The target is the tRNA threonylcarbamoyladenosine biosynthesis protein TsaE from Candidatus Marinimicrobia, or possibly one domain of it.

Target sequence: MVVQKFEYELNTSSPAETQSLAEHLAAQMQPGDILALEGNLAAGKTTFTQGFTHYFQIEEYAASPTFTYMNEYHAGGVTILHIDAYRLKSGAELVGMGFWEYMESGVIALIEWADIVSDILPDDCIRIIFKGGGAHPNDRNISIQSPRALTIS

Starting binder: MSAAEYLELAKKLLEEAKKDPKNASEYQREIKKIFALIAIFADELSPEDREMFKEIFKEAMSLMREFKKQ

In silico complex, binder last:
Amino acid sequence: MVVQKFEYELNTSSPAETQSLAEHLAAQMQPGDILALEGNLAAGKTTFTQGFTHYFQIEEYAASPTFTYMNEYHAGGVTILHIDAYRLKSGAELVGMGFWEYMESGVIALIEWADIVSDILPDDCIRIIFKGGGAHPNDRNISIQSPRALTIS
Amino acid sequence: MSAAEYLELAKKLLEEAKKDPKNASEYQREIKKIFALIAIFADELSPEDREMFKEIFKEAMSLMREFKKQ
């Protein structure tokens, strides 16, 4: 199995910079990719998610109650599976919701709070780790671990 | 019929899939059925069985993705 081996360290100083990073990464996603958002700062993950979904021109729709942990969005020839793991107990719940079947179908998965389910995620997912800290409240240290080379800037 | 027995079967199927890449999807389909059954009782698994479940699932998912990239 291929071990994850490309690492990047970035700093962003505004929500706009974090959103631009997300759009840039979204442009490089391929069917079957898993983008795992980890770390303690909810605001950074939310800001990133906004940029990522904006790239795909995803507009918010009323979600069915049957999809409280997963939303599926279709953008041209691509399907985005947006997962929020915050309220899951473990990776086993994600498995029980059909995660394997979704990934077999070739969706691009965006997983918020992915550290809750990280022990069932495959080795070749792209991990985005949001670390707080910096001189300014909007500063984000962002670590990216990828199974393949990415163009970060 | 026990969770441990299902996990041991899934492990054996995964090892067979690695040895027989031509038929890997067939083995993985069977493994997927086992995971669906075990996921129903995930909260009741022993700590050891829970770790085994997670390890096998992660490895099976990684193998499936490796074959799709080729």

All structures and outcomes here are computed predictions, not laboratory measurements.

Problem: Is this binder improved by p.Lys54Ser, in its third helix?

Solution: It appears so; predicted binding improves. Lys54 forms a salt bridge with target Asp119 and packs against both it and Ile120. Serine touches only Asp119, making a hydrogen bond, while binder Phe35 loses contact with target Trp100. A short polar side chain may fit here more easily. This variant becomes the current lead.

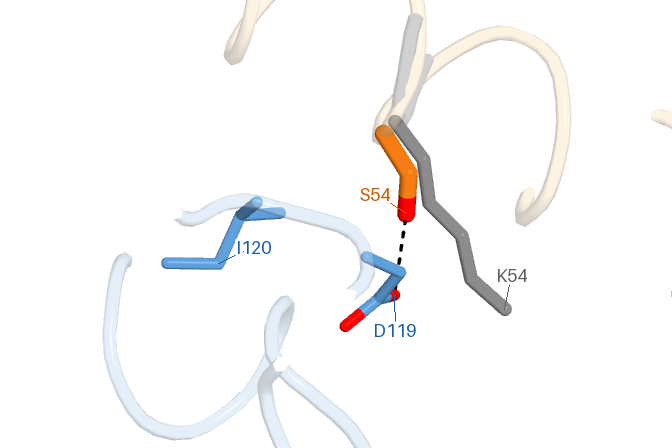
Position 54 with p.Lys54Ser, showing the old side chain in gray, the new one in orange, and target Asp119 and Ile120 in blue. The close-ups each come from a single predicted structure, whose polar contacts are dashed; the text counts only contacts that most of the models share.

Problem: Suppose p.Phe53Tyr were present in helix 3. Would the current lead become a poorer binder?

Solution: Yes, a poorer one, by prediction. Phe53 rests on target Ala92 and Val95; tyrosine keeps Ala92 but trades Val95 for Ile120. Its hydroxyl probably suits this nonpolar patch badly, even though binder Lys58 gains contacts. The change is dropped.

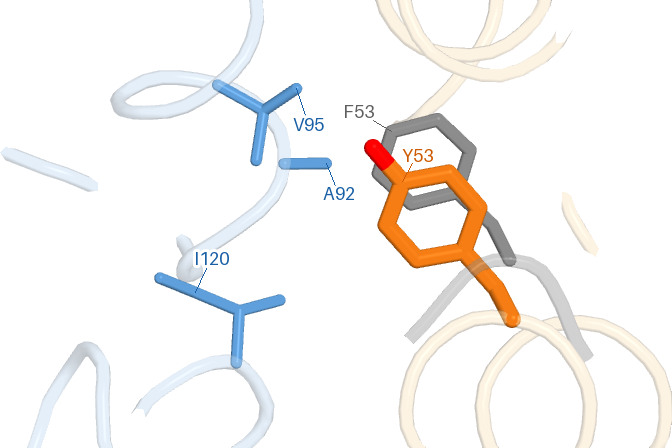
Close-up of p.Phe53Tyr with target Ala92, Val95 and Ile120.

Problem: Is p.Phe57Val, one turn further along, likely to strengthen binding?

Solution: No, it probably weakens it. Phe57 spans target Val95, Phe99, Trp100 and Ile120, whereas valine reaches neither aromatic residue. Binder Phe35 regains Trp100, but the smaller side chain seems to leave this hydrophobic site underfilled. Phe57 stays.

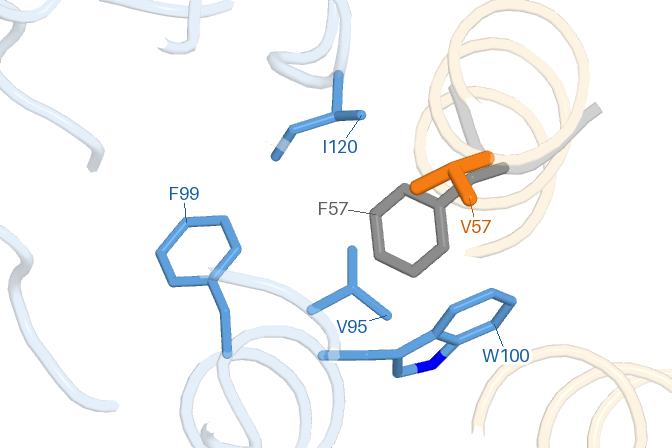
Close-up of p.Phe57Val with target Val95, Phe99, Trp100 and Ile120.

Problem: Is the current lead improved by p.Phe57Tyr, p.Met61Phe and p.Arg65Gln together, all in helix 3?

Solution: It appears not; predicted binding worsens sharply. In the current lead, Phe57 and Met61 share target Phe99 and Trp100, and Arg65 pairs with target Asp124. Two bulkier side chains and a lost charge could disturb all this, but the variant cannot be placed reliably, so the cause is unclear. None is kept.

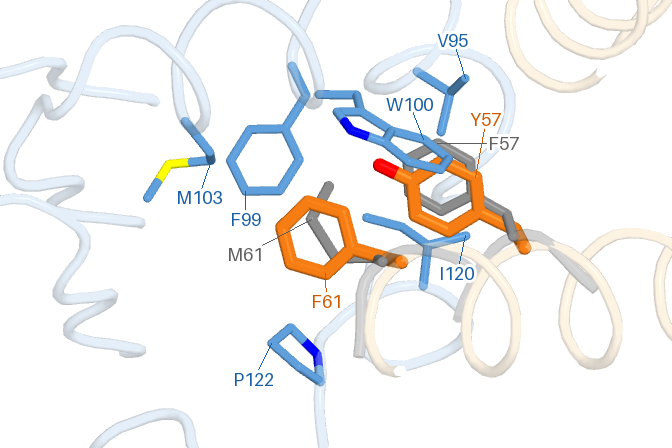
Close-up of p.Phe57Tyr and p.Met61Phe with target Val95, Phe99, Trp100, Met103, Ile120 and Pro122.

Problem: Suppose helix 3 carried p.Met61Tyr, p.Met64Trp and p.Arg65Lys. Would binding suffer?

Solution: No, this is predicted to be a far better binder. Tyr61 retains methionine's contacts with target Trp100, Met103 and Pro122, though not Phe99. Trp64 keeps target Trp100 and releases Glu104. Lys65 preserves the salt bridge to target Asp124, but gives up arginine's packing and its hydrogen bond to the Gly32 backbone.

Elsewhere, binder Gln28 gains a hydrogen bond to target Glu104, and binder Phe35 settles on target Val95 and Trp100, while a few contacts lapse, including that of binder Phe57 with target Phe99. Broad aromatic rings may enclose the target's Trp100 better, although no single change can be credited. All three enter the current lead.

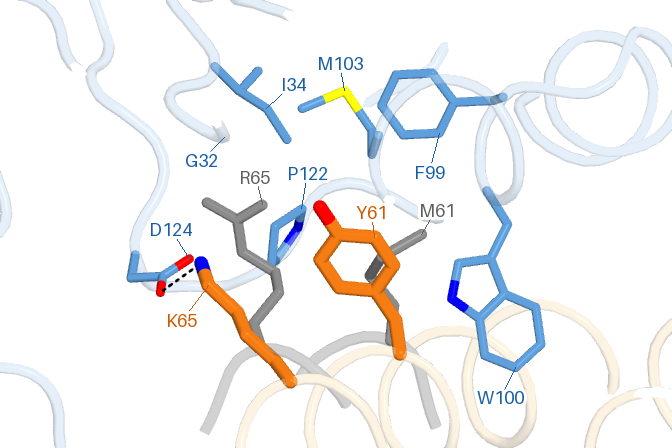
Close-up of p.Met61Tyr and p.Arg65Lys with target Gly32, Ile34, Phe99, Trp100, Met103, Pro122 and Asp124.

Problem: Is p.Leu45Met, in the loop after helix 2, likely to strengthen binding?

Solution: No, it probably weakens it greatly. Either residue only grazes target Ala92, so direct contacts explain little. Binder Gln28 loses its hydrogen bond to target Glu104, and other contacts shift, suggesting that leucine may help position the helices. Leu45 stays.

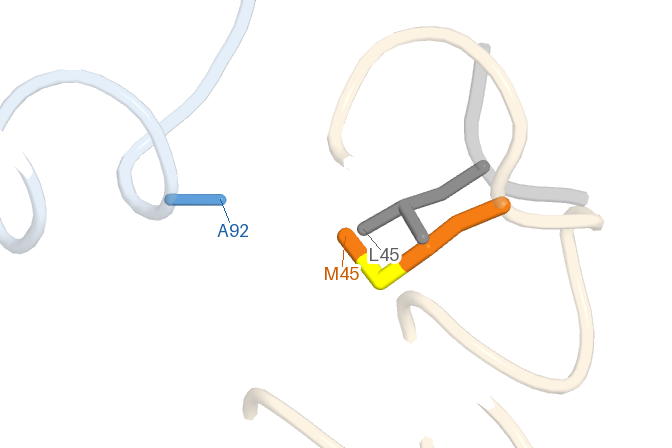
Close-up of p.Leu45Met with target Ala92.

Problem: Do p.Glu44Gln in helix 2 and p.Phe57Tyr in helix 3 improve the current lead?

Solution: It appears not; modelled binding is far worse. Position 44 has no lasting contact with the target either way. Tyr57 touches target Val95, Trp100 and Ile120 as phenylalanine does, but binder Phe35 loses Val95. The added hydroxyl is a suspect, though this step cannot separate the changes. Both are dropped.

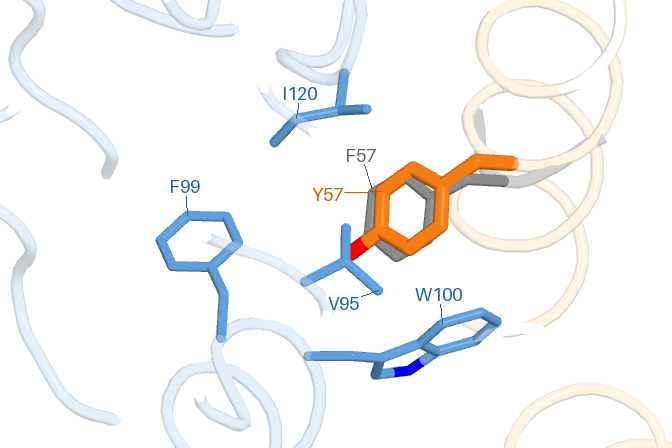
Close-up of p.Phe57Tyr with target Val95, Phe99, Trp100 and Ile120.

Problem: Suppose p.Lys12Glu, p.Lys32Arg and p.Arg50Ala were present, one in each helix. Would the binder be poorer?

Solution: Yes, much poorer, according to the prediction. Position 12 makes no regular target contact. Arg32, like lysine, lies against target Trp100 and Glu101 and pairs with Glu104. Ala50 loses arginine's contact with target Ser90, but that visible loss need not be the cause. The current lead stands.

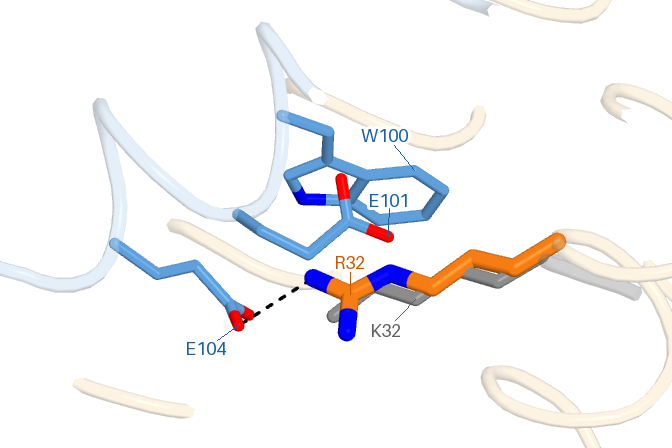
Close-up of p.Lys32Arg with target Trp100, Glu101 and Glu104.

Problem: Is p.Ala39Leu in helix 2, with p.Ser54Thr and p.Phe57Leu in helix 3, likely to strengthen binding?

Solution: No, the set probably weakens it severely. In the current lead, Ala39 skims target Ala92 and Gly96, Ser54 hydrogen-bonds to target Asp119, and Phe57 fills the hydrophobic site. No dependable arrangement emerges for the variant. Crowding at 39 or 54 and loss of the ring at 57 are all possible causes. The set is discarded.

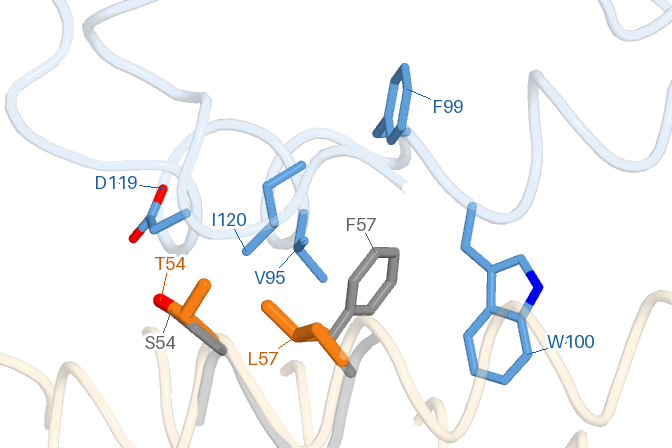
Close-up of p.Phe57Leu and p.Ser54Thr, overlaid on the earlier design's pose, with target Val95, Phe99, Trp100, Asp119 and Ile120.

Problem: Is the current lead improved by p.Phe57Tyr alone?

Solution: It appears not; predicted binding drops steeply. Tyrosine again keeps target Val95, Trp100 and Ile120. As in the pairing with p.Glu44Gln, binder Phe35 loses Val95, and binder Ser54 moves its hydrogen bond to the backbone of target Asp119. Tyrosine alone thus suffices for a large loss, perhaps because burying a hydroxyl among nonpolar groups is costly. Phe57 is retained.

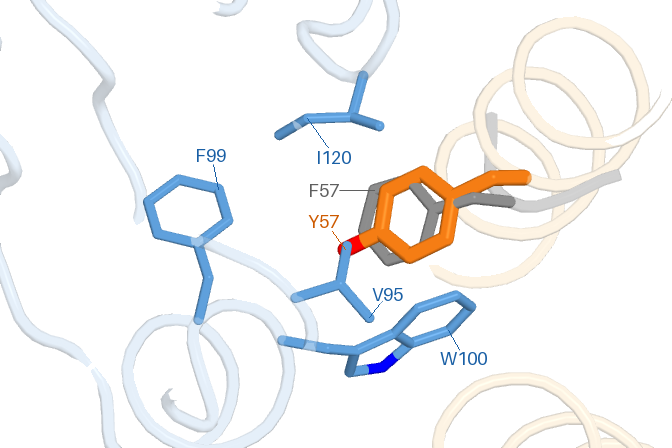
Close-up of p.Phe57Tyr with target Val95, Phe99, Trp100 and Ile120.

Problem: Suppose p.Lys58Arg were present in helix 3. Would the current lead bind more poorly?

Solution: No, it is expected to bind about as well as before. Lysine packs against target Asp119 and Ile120. Arginine hydrogen-bonds to the Asp119 backbone and lies along Ile120 and Leu121. Either long, positive side chain seems to serve here, and the change is not adopted at this step.

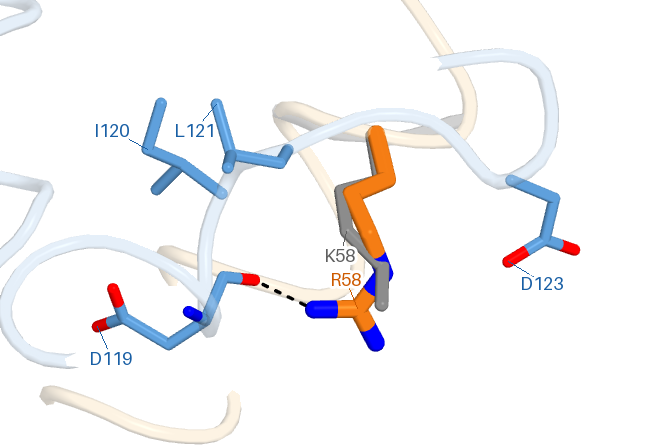
Close-up of p.Lys58Arg with target Asp119, Ile120, Leu121 and Asp123.

Problem: Are p.Phe35Met in helix 2 and p.Phe57Met in helix 3 likely to strengthen binding?

Solution: No, together they probably weaken it greatly. Both phenylalanines press on target Val95 and Trp100, and with methionines the position of the binder is uncertain. Flexible chains may be poor substitutes for flat, rigid rings, though the share of each change is unknown. Both rings stay.

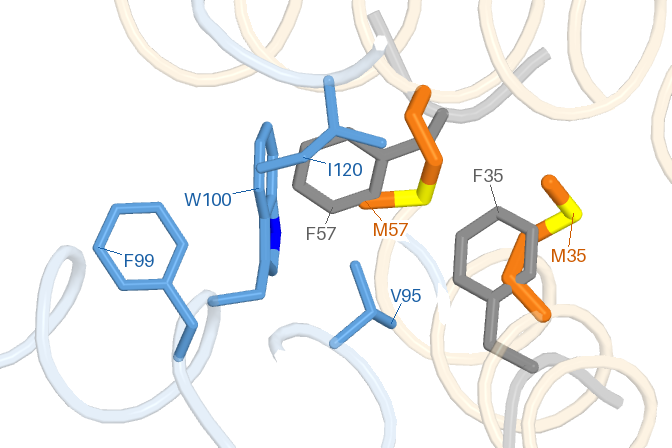
Close-up of p.Phe57Met and p.Phe35Met with target Val95, Phe99, Trp100 and Ile120.

Problem: Is the binder improved by p.Ala39Phe in helix 2, plus p.Lys58Phe and p.Ala60Ile in helix 3?

Solution: It appears not; computed binding is much worse. The original alanines sit beside target Gly96 and Trp100, respectively, and Lys58 lies by the acidic target Asp119. The variant yields no trustworthy complex. Added bulk may block a close approach, and the lost charge may also matter. None is carried forward.

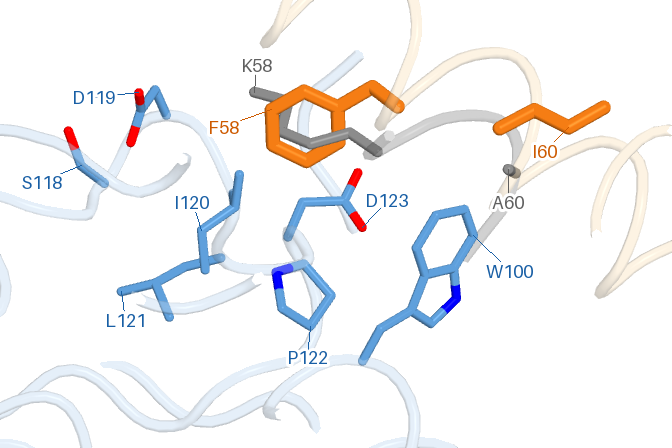
Close-up of p.Lys58Phe and p.Ala60Ile with target Trp100 and Ser118 through Asp123.

Problem: Suppose p.Lys32Arg were the only change. Would the binder be poorer?

Solution: Yes, far poorer in the model. Arginine keeps lysine's packing on target Trp100 and Glu101 and its salt bridge to Glu104, and even adds a salt bridge to Glu101. These contacts do not explain the loss, although it could account for the earlier result with p.Lys12Glu and p.Arg50Ala. Lys32 stays.

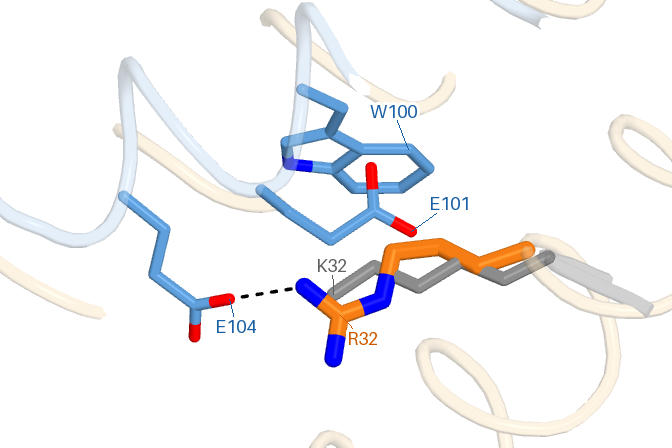
Close-up of p.Lys32Arg with target Trp100, Glu101 and Glu104.

Problem: Is p.Ala60Ser, in helix 3, likely to strengthen binding?

Solution: No, it probably weakens it substantially. Both residues touch target Trp100, while binder Lys32 loses target Glu101 and binder Trp64 gains target Glu104. A polar hydroxyl may be unwelcome against the tryptophan ring, and serine also favors helices less than alanine does. The change is dropped.

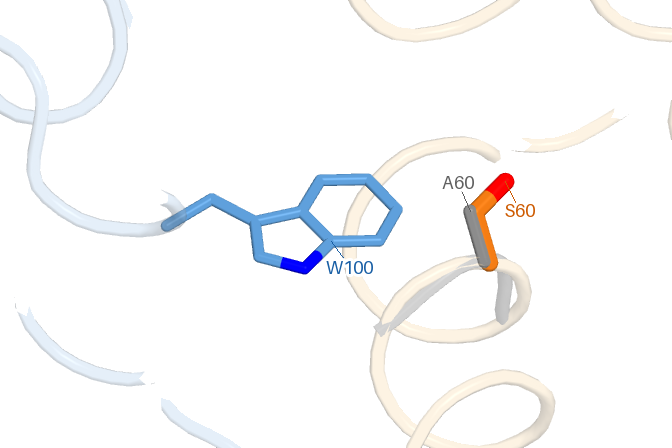
Close-up of p.Ala60Ser with target Trp100.

Problem: Is the current lead improved by p.Lys58Arg with p.Glu66Asp, both in helix 3?

Solution: It appears so; predicted binding is stronger. Arg58 keeps lysine's packing on target Asp119 and Ile120, adding Leu121 and a hydrogen bond to the Asp119 backbone. Binder Ser54 and Lys68 lose hydrogen bonds, and neither residue at 66 holds a target contact. Since arginine alone is neutral, Asp66 seems to contribute, by itself or with Arg58, but the contacts do not show how. Both changes join the current lead.

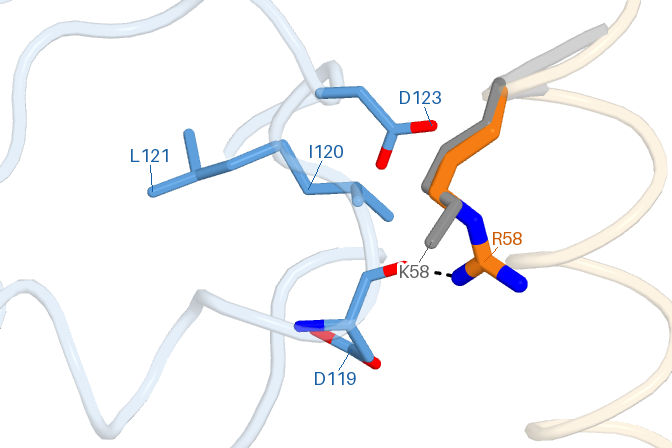
Close-up of p.Lys58Arg with target Asp119, Ile120, Leu121 and Asp123.

Problem: Suppose p.Glu8Ala in helix 1 were combined with p.Lys32Arg and p.Phe57Tyr. Would binding be poorer?

Solution: Yes, the prediction is much poorer. Position 8 does not engage the target, Arg32 adds a salt bridge to target Glu101, and Tyr57 keeps phenylalanine's partners. Binder Phe35, Ala42 and Asp43 lose packing on target Val95, Glu93 and Lys89, respectively. Arg32 and Tyr57, each unfavorable alone, are the likely causes. All are discarded.

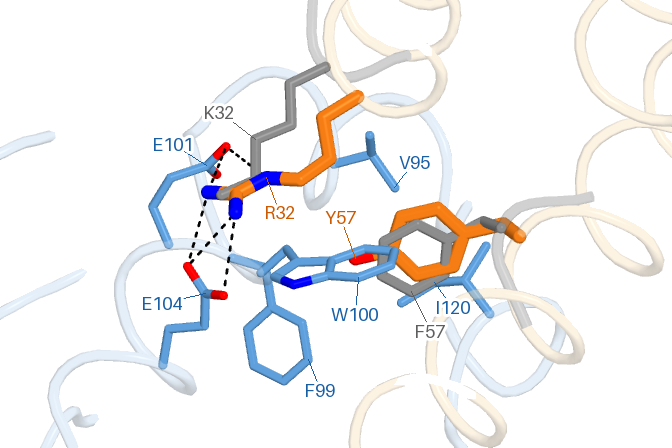
Close-up of p.Phe57Tyr and p.Lys32Arg with target Val95, Phe99, Trp100, Glu101, Glu104 and Ile120.

Problem: Is p.Lys32Arg with p.Ala60Gly likely to strengthen binding?

Solution: No, the pair probably weakens it greatly. Arg32 reproduces lysine's contacts, but glycine, lacking alanine's methyl group, only brushes target Trp100. Binder Ala42 leaves target Ala92 and Glu93, while some contacts form elsewhere. Glycine may loosen the helix, but its effect cannot be separated from arginine's. Neither is kept.

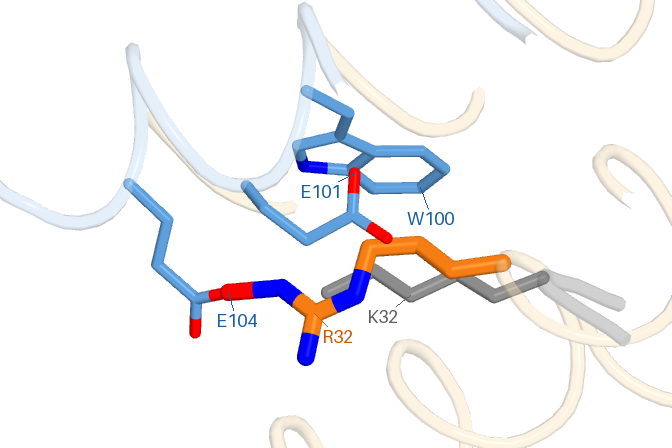
Close-up of p.Lys32Arg with target Trp100, Glu101 and Glu104.

Problem: Is the current lead improved by just p.Lys32Arg and p.Phe57Tyr?

Solution: It appears not; predicted binding falls sharply. Both keep the original partners, and Arg32 again forms a salt bridge with target Glu101. Binder Phe35 once more loses target Val95, and binder Gln28 loses its hydrogen bond to target Glu104. The large loss evidently does not require p.Glu8Ala. The current lead stands.

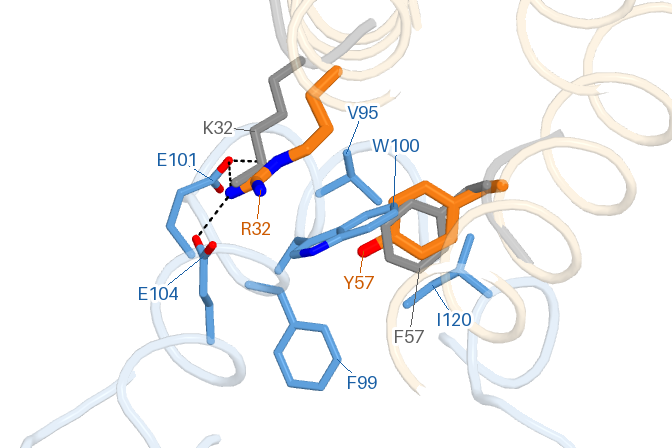
Close-up of p.Phe57Tyr and p.Lys32Arg with target Val95, Phe99, Trp100, Glu101, Glu104 and Ile120.

The best design overall carries p.Lys54Ser, p.Lys58Arg, p.Met61Tyr, p.Met64Trp, p.Arg65Lys and p.Glu66Asp. Its interface is confidently modelled, and it is predicted to bind far better than the starting binder.

Final binder: MSAAEYLELAKKLLEEAKKDPKNASEYQREIKKIFALIAIFADELSPEDREMFSEIFREAYSLWKDFKKQ

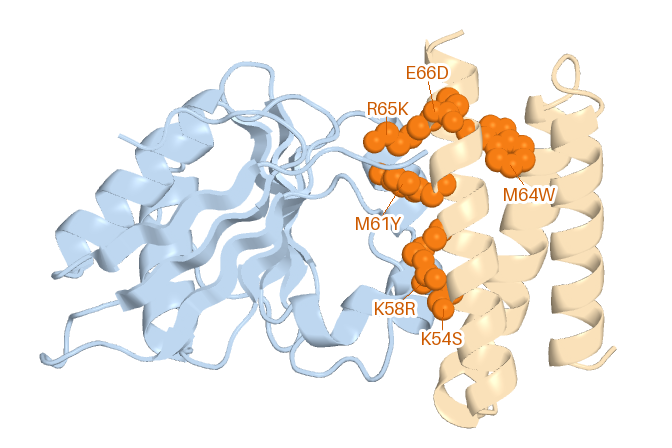
The whole final complex, with the target in pale blue, the binder in pale orange, and side chains that differ from the start as orange spheres.

The predictions favor a binder whose second and third helices cover target Trp100 and the nonpolar surface around Val95 and Ile120. On the binder, that means phenylalanines at 35, 53 and 57 and a small, nonpolar alanine at 60. Tyr61 and Trp64 extend the aromatic cover and are favored as a set with Lys65.

Around this core, the modelled design offers lysines to acidic target residues: Lys32 and Lys68 to Glu104, and Lys65 to Asp124. Binder Gln28 also hydrogen-bonds to target Glu104, and binder Asp43 pairs with target Lys89. Near target Asp119, the predictions prefer a short serine at 54, and arginine at 58 when Asp66 accompanies it.

They disfavor added hydroxyls at binder positions 53, 57 and 60, valine at 57, and the seemingly mild changes p.Lys32Arg and p.Leu45Met. Bulk at 39 and 60 also looks risky, though it is tested only alongside other changes.